Nanobody mutations against a dynein light chain

The target was a dynein light chain from Eucestoda.

Target sequence: MALATQSCNCIQQDEDPCANKPRFIRHDLNEKLESFFLEMVYRACNIYDDPVELCTALKQCLDKKFGPMWHVIVGQTFGGHFEHDPKSFAYIQFKGLSFLMFKFG

Starting nanobody sequence: EVQLVESGGGLVQAGGSLRLSCAASGFTIDDYLMGWYRQAPGKQRVVVASIFGGEFPEYPDSVKGRFTISRDNAKNTVYLQMNSLKPEDTAVYYCAKRTLTNSSFKYHWGQGTQVTVSS

The predicted pose of the binder on its target:
Amino acid sequence: MALATQSCNCIQQDEDPCANKPRFIRHDLNEKLESFFLEMVYRACNIYDDPVELCTALKQCLDKKFGPMWHVIVGQTFGGHFEHDPKSFAYIQFKGLSFLMFKFG
Amino acid sequence: EVQLVESGGGLVQAGGSLRLSCAASGFTIDDYLMGWYRQAPGKQRVVVASIFGGEFPEYPDSVKGRFTISRDNAKNTVYLQMNSLKPEDTAVYYCAKRTLTNSSFKYHWGQGTQVTVSS
Repeated sequence: MALATQSCNCIQQDEDPCANKPRFIRHDLNEKLESFFLEMVYRACNIYDDPVELCTALKQCLDKKFGPMWHVIVGQTFGGHFEHDPKSFAYIQFKGLSFLMFKFG
Repeated sequence: EVQLVESGGGLVQAGGSLRLSCAASGFTIDDYLMGWYRQAPGKQRVVVASIFGGEFPEYPDSVKGRFTISRDNAKNTVYLQMNSLKPEDTAVYYCAKRTLTNSSFKYHWGQGTQVTVSS
């Protein structure tokens, strides 16, 4: 949650270096979807703090937009190994949490 | 190319209503955060409504309950319904597409539409 996005209604060309923003660690998404995934994580974290609630909200958003069988893991530290459909994998970090999202099935 | 064309501004008396439209081209509005912003003379441009994905729209307290953002994905158009208008709502209203990257927010702005609320 960046201070500028919550407590300030002043918006221009946004170059705020103090704003904590989500970032990709790895993904295979179509480049046109990069902003959607980052924005989705950013906004979900403005609403929820709990990893389980975050997972539920993110899965609902992904299933609705892209169809079913998305899987979401949120936590501070974890390992993982899995299969996923092409162009349907994203690994994002924000606010000390890792967000692993992929479609398979 | 990204284009945003606002319309629907004008002069209205206090207590009145206006509906702004923002026709978007060059991108799919459902893929981005879309917002309405306003700028009064001598002041900073501020957000008055935003909408993203299937989530509920967001509003600052100053307009909550009076303004409603909505979208029509088939027409690739975003709307702002403004009710119970006050003189302090007088401003140029801009539609914007927000792109979020690892390094920053980036905005594409329309040219704006003037809203003037007389007392």

Every structure and binding outcome described here was predicted by computation rather than measured.

The first mutant combined D31T, N102P and F105Y and was predicted to bind far worse than the starting design. Originally, D31 formed a salt bridge with target K65, N102 hydrogen-bonded to the backbone of target F24, and F105 lay against target K21 and Y42. The mutant could not be placed reliably on the target, and no single mutation could be blamed.

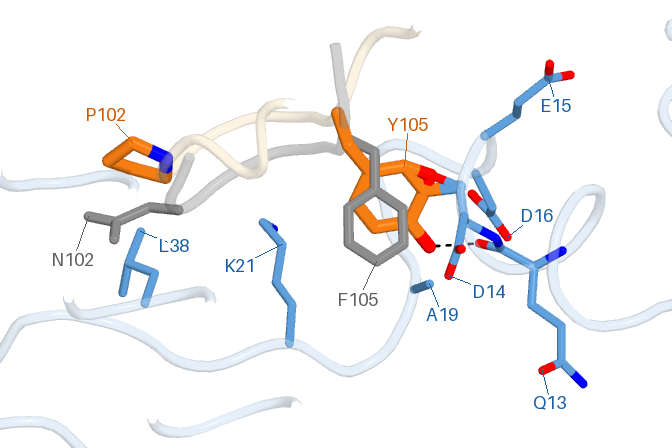
F105Y and N102P near target D16, K21 and L38, with old side chains in gray, new ones in orange and target residues in blue. In every panel, a dashed line is a polar contact in that particular model; some don't hold up in repeat predictions, and the text doesn't count them.

Together, F52S, L100Y and F105H were expected to hurt greatly. F52 had covered target F36, E39, M40 and R43, while L100 had nestled among target K21, P22, L38, E39 and Y42. The new complex was too uncertain to read, though serine would offer the target helix much less surface than a phenyl ring.

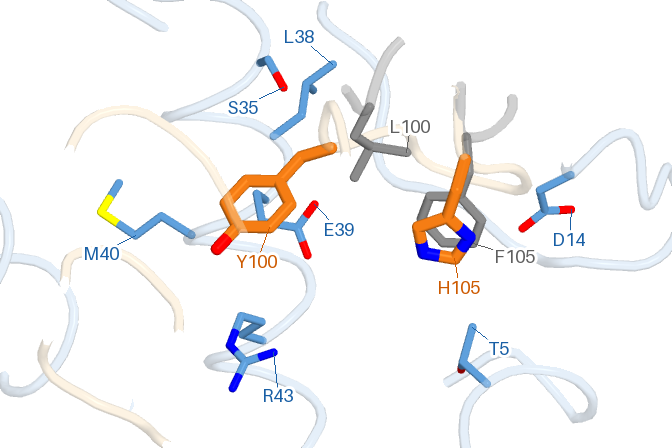
L100Y and F105H, overlaid on the earlier pose, with target S35, L38, E39 and R43.

With L100I in CDR3, predicted binding stayed about the same. Isoleucine preserved the backbone hydrogen bond to target S35 and the packing against target L38, E39 and Y42, but not against K21 and P22. A similar aliphatic side chain apparently sufficed, and the starting design remained the best so far.

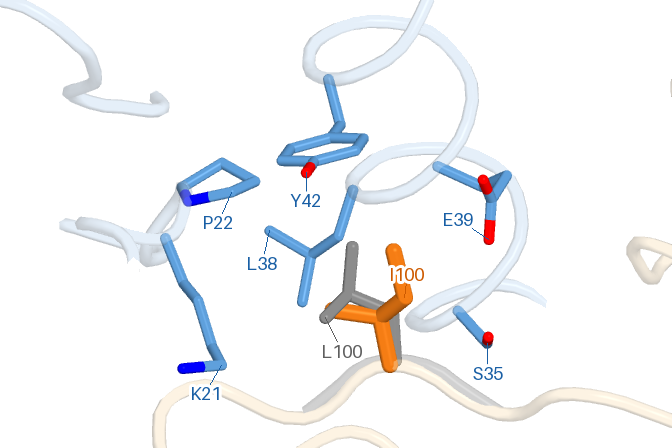
L100I among target K21, P22, S35, L38, E39 and Y42.

N102I, also in CDR3, was predicted to be very harmful. Asparagine had rested against target R23 and hydrogen-bonded to the backbone of target F24, whereas isoleucine only grazed target K21 and L38. A hydrocarbon side chain cannot make that bond, which probably explained much of the loss.

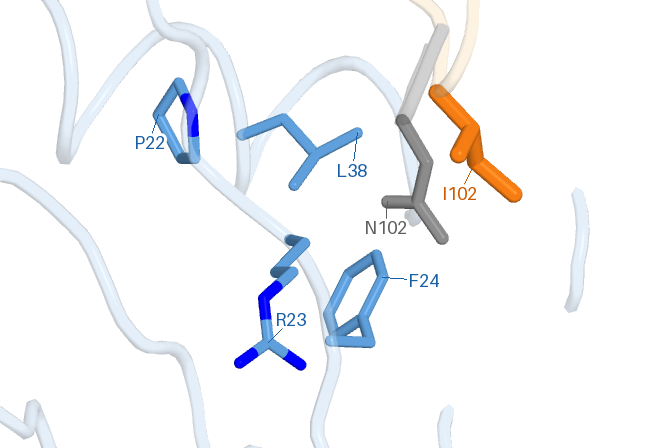
N102I beside target R23, F24 and L38.

The CDR1 mutant D31E was predicted to bind much worse. The salt bridge to target K65 gave way to faint contact with target F36 and K65, and the nanobody's D30 lost its backbone hydrogen bond to that lysine. Since the charge was unchanged, glutamate's extra length likely upset the local geometry.

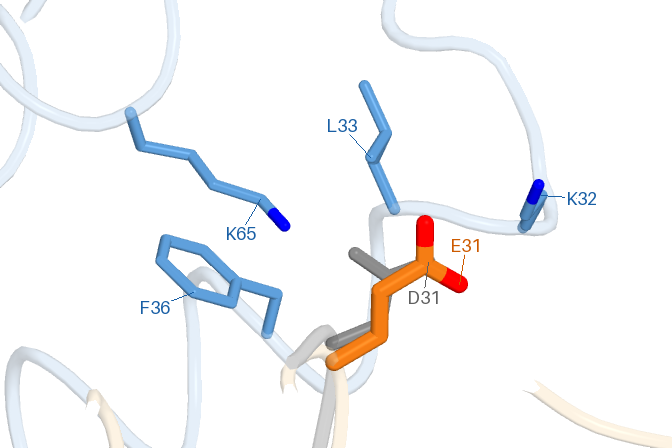
D31E near target K32, F36 and K65.

Pairing Y32N with L100Y was expected to hurt badly. Y32 had leaned on target S35, the same residue that L100 held through a backbone hydrogen bond. Tyrosine may have been too bulky at position 100, but without a dependable model of the complex, or either mutation alone, the cause stayed open.

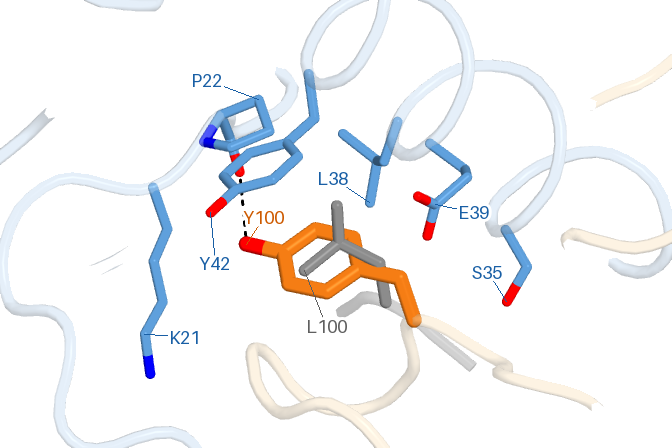
L100Y with target S35, L38, E39 and Y42.

For Y32G with F105W, the prediction was far worse binding. Tryptophan retained the contacts with target K21 and Y42 and added D16 and P17, but glycine gave up the packing against target S35, and the nanobody shifted. Either the missing tyrosine or the larger ring could have displaced it.

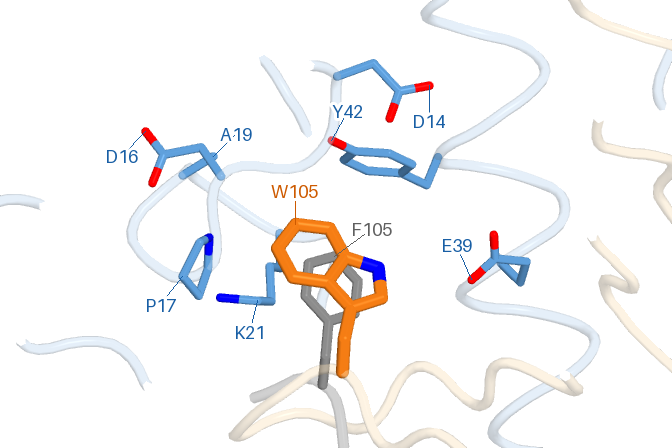
F105W near target D16, P17, K21 and Y42.

The CDR2 pair F52E and G54L was predicted to be harmless but no improvement, and was not kept. Glutamate traded the broad contacts of F52 for packing and a salt bridge with target R43. Where glycine had only brushed target K64, leucine reached target M40, R43, A44 and C61. Gains at one position may have offset losses at the other.

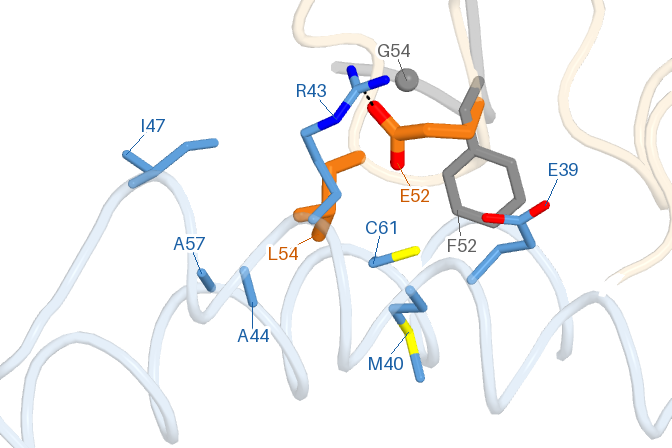
F52E and G54L with target M40, R43, A44 and C61.

L33A with G54P was predicted to bind better, and this mutant became the best design so far. In CDR1, alanine kept leucine's contact with target E39 but lost R43. In CDR2, proline settled against target C61 and K64. The nanobody's N102 also gained packing against target F24, although its E58 lost a salt bridge to target R43 and its L100 left target P22 and Y42. Proline may have filled a gap and stiffened the loop, but its effect could not be separated from alanine's.

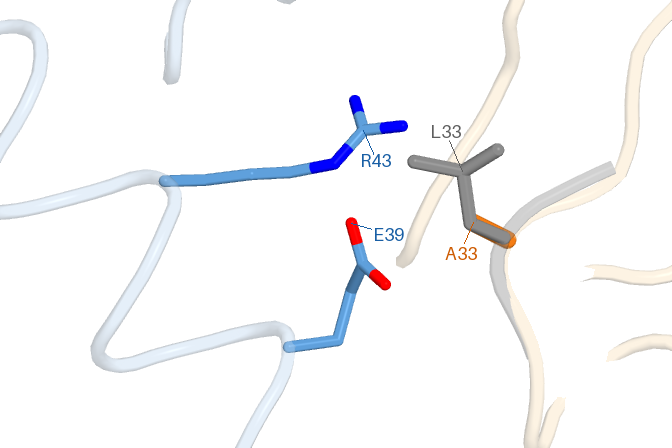
L33A beside target E39 and R43.

Adding D30R, G53V and P54W to that design was expected to hurt. D30's salt bridge and backbone hydrogen bond to target K65 were replaced by a positive charge near the lysine, a likely source of repulsion. Valine, like the glycine before it, hardly met the target, and tryptophan touched target K64 but lost C61.

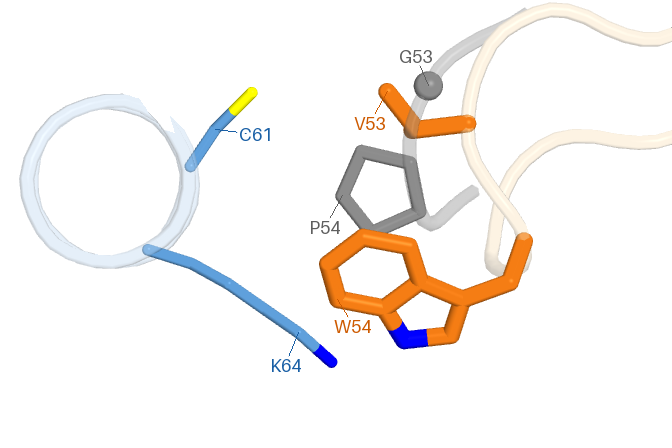
P54W and G53V near target C61 and K64, with the old nanobody overlaid on the new pose.

On its own, Y32D was predicted to bind far worse than the best design so far. Tyrosine had packed against target S35, while aspartate found no stable partner. The nanobody moved, separating its P54 from target C61 and its L100 from target E39. This suggested that the ring helped seat the wider interface.

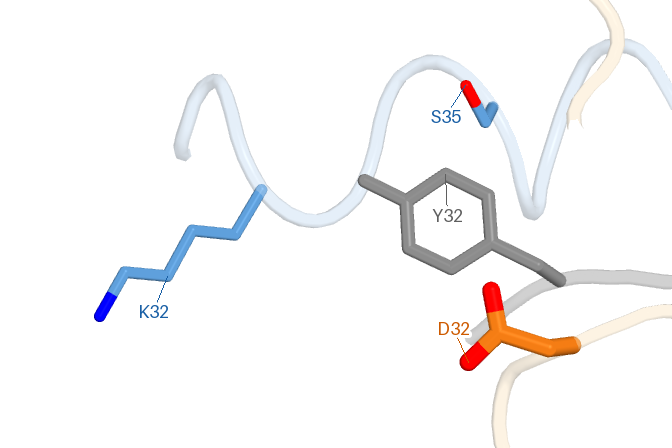
Y32D beside target K32 and S35.

A large loss of binding was predicted for F52N with E55L in CDR2. Of F52's partners on the target, asparagine kept only R43, while position 55 exchanged a salt bridge with that arginine for contact with target C61. The nanobody repositioned, plausibly because it had lost both hydrophobic coverage and a charge pair.

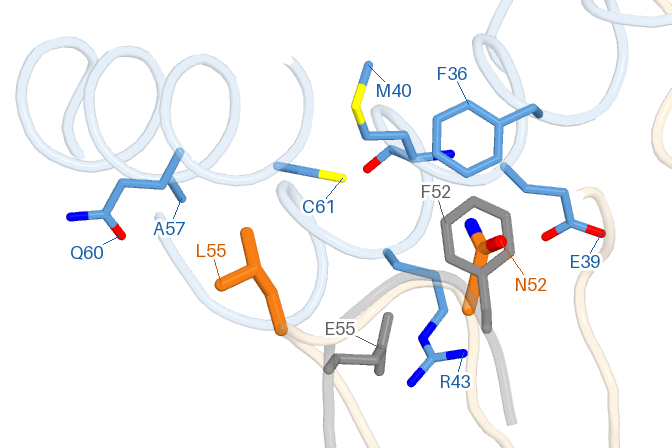
F52N and E55L with target F36, M40, R43 and C61.

R98Y and T101S, both in CDR3, were together predicted to be highly harmful. Arginine had formed a salt bridge with target E39 despite lying near the positive target R43. Tyrosine packed against both but could not pair charges, and the binding orientation changed. Position 101 made only glancing contact before and after, so the lost bridge seemed the likelier cause.

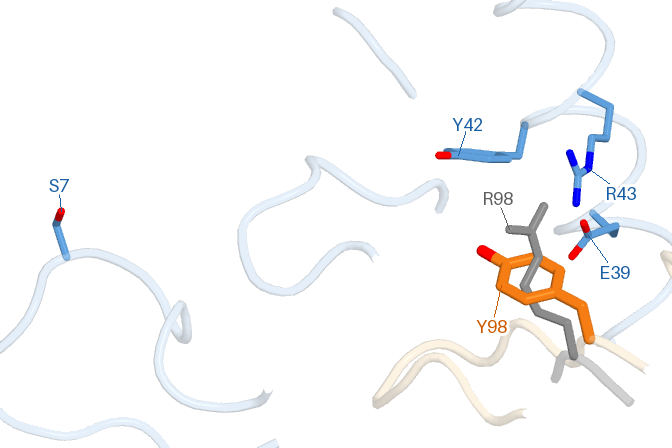
R98Y near target E39, Y42 and R43.

F105L in CDR3 was expected to help, and it joined L33A and G54P in the best design so far. Phenylalanine had contacted target D16, K21 and Y42, whereas leucine kept only D16. Meanwhile, the nanobody's R98 gained packing against target E39. The smaller side chain perhaps let the loop sit more comfortably, though its own contacts did not explain the gain.

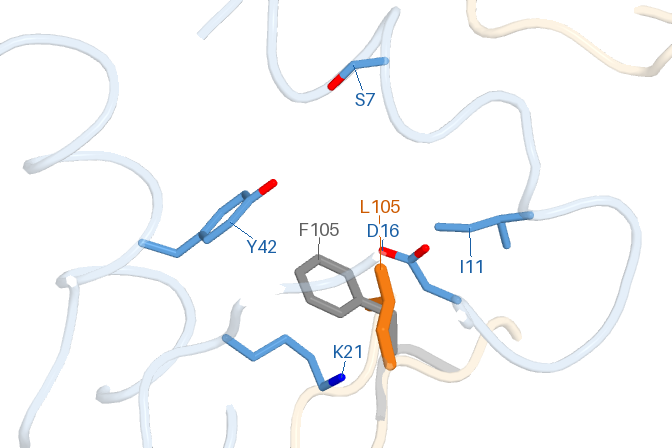
F105L with target D16, K21 and Y42.

The mutant adding I29V, F56P and T99Q, one in each CDR, was predicted to bind better and became the best design so far. Positions 29 and 56 had no lasting target contact before or after, and position 99 only skimmed target S35. Elsewhere, the nanobody's S50 gained a hydrogen bond to target R43, and its R98 lost the packing against target E39 but kept the salt bridge. The benefit may have come indirectly through loop shape, and no one mutation could be credited.

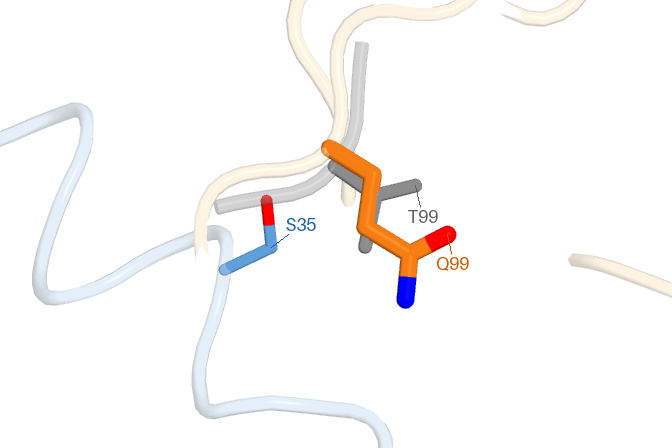
T99Q beside target S35.

P54N combined with R98L was predicted to bind worse, so neither was kept. Asparagine held on to target K64 but not C61. Leucine lost the salt bridge to target E39 and scarcely reached target T5 and S35. Any relief from removing a positive charge near target R43 was apparently too small to cover these losses.

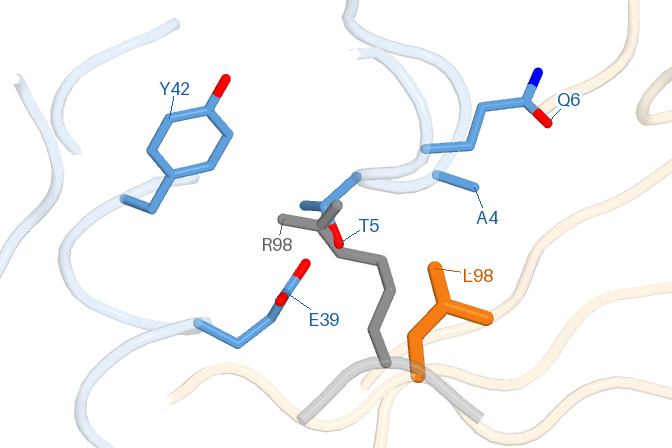
R98L near target T5, E39 and Y42.

The best design overall carried I29V, L33A, G54P, F56P, T99Q and F105L. Its interface was modeled with confidence, and it was predicted to bind far better than the starting nanobody.

Final nanobody sequence: EVQLVESGGGLVQAGGSLRLSCAASGFTVDDYAMGWYRQAPGKQRVVVASIFGPEPPEYPDSVKGRFTISRDNAKNTVYLQMNSLKPEDTAVYYCAKRQLTNSSLKYHWGQGTQVTVSS

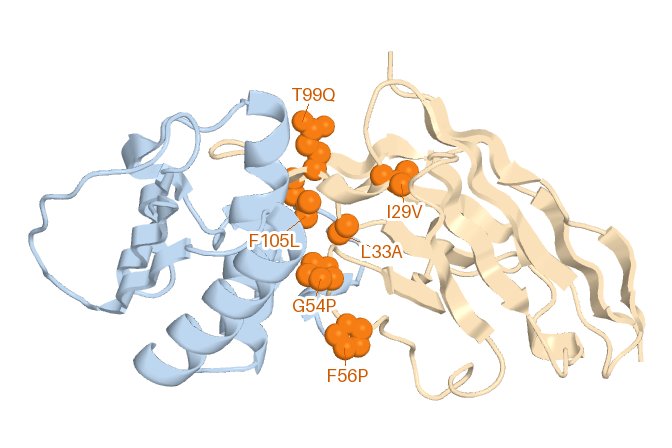
The whole final complex, with the target in pale blue, the nanobody in pale orange and side chains that differ from the start as orange spheres.

Against this target, the predictions favored a binder with well-placed polar anchors: aspartates at 30 and 31 for target K65, arginine at 98 for target E39, and asparagine at 102 for the backbone of target F24. For packing, they favored tyrosine at 32 against target S35, leucine or isoleucine at 100 against target L38 and E39, and phenylalanine at 52 across target F36, E39, M40 and R43, although glutamate at 52 was tolerated alongside leucine at 54. Predicted gains came from alanine at 33 together with proline at 54, from leucine in place of the ring at 105, and from V29, P56 and Q99 as a group.

The predictions argued against lengthening the binder's D31, making its position 102 hydrophobic or putting aspartate at 32. Less directly, because these came with other mutations, they also disfavored a positive charge at 30, tyrosine at 100 and the loss of arginine at 98.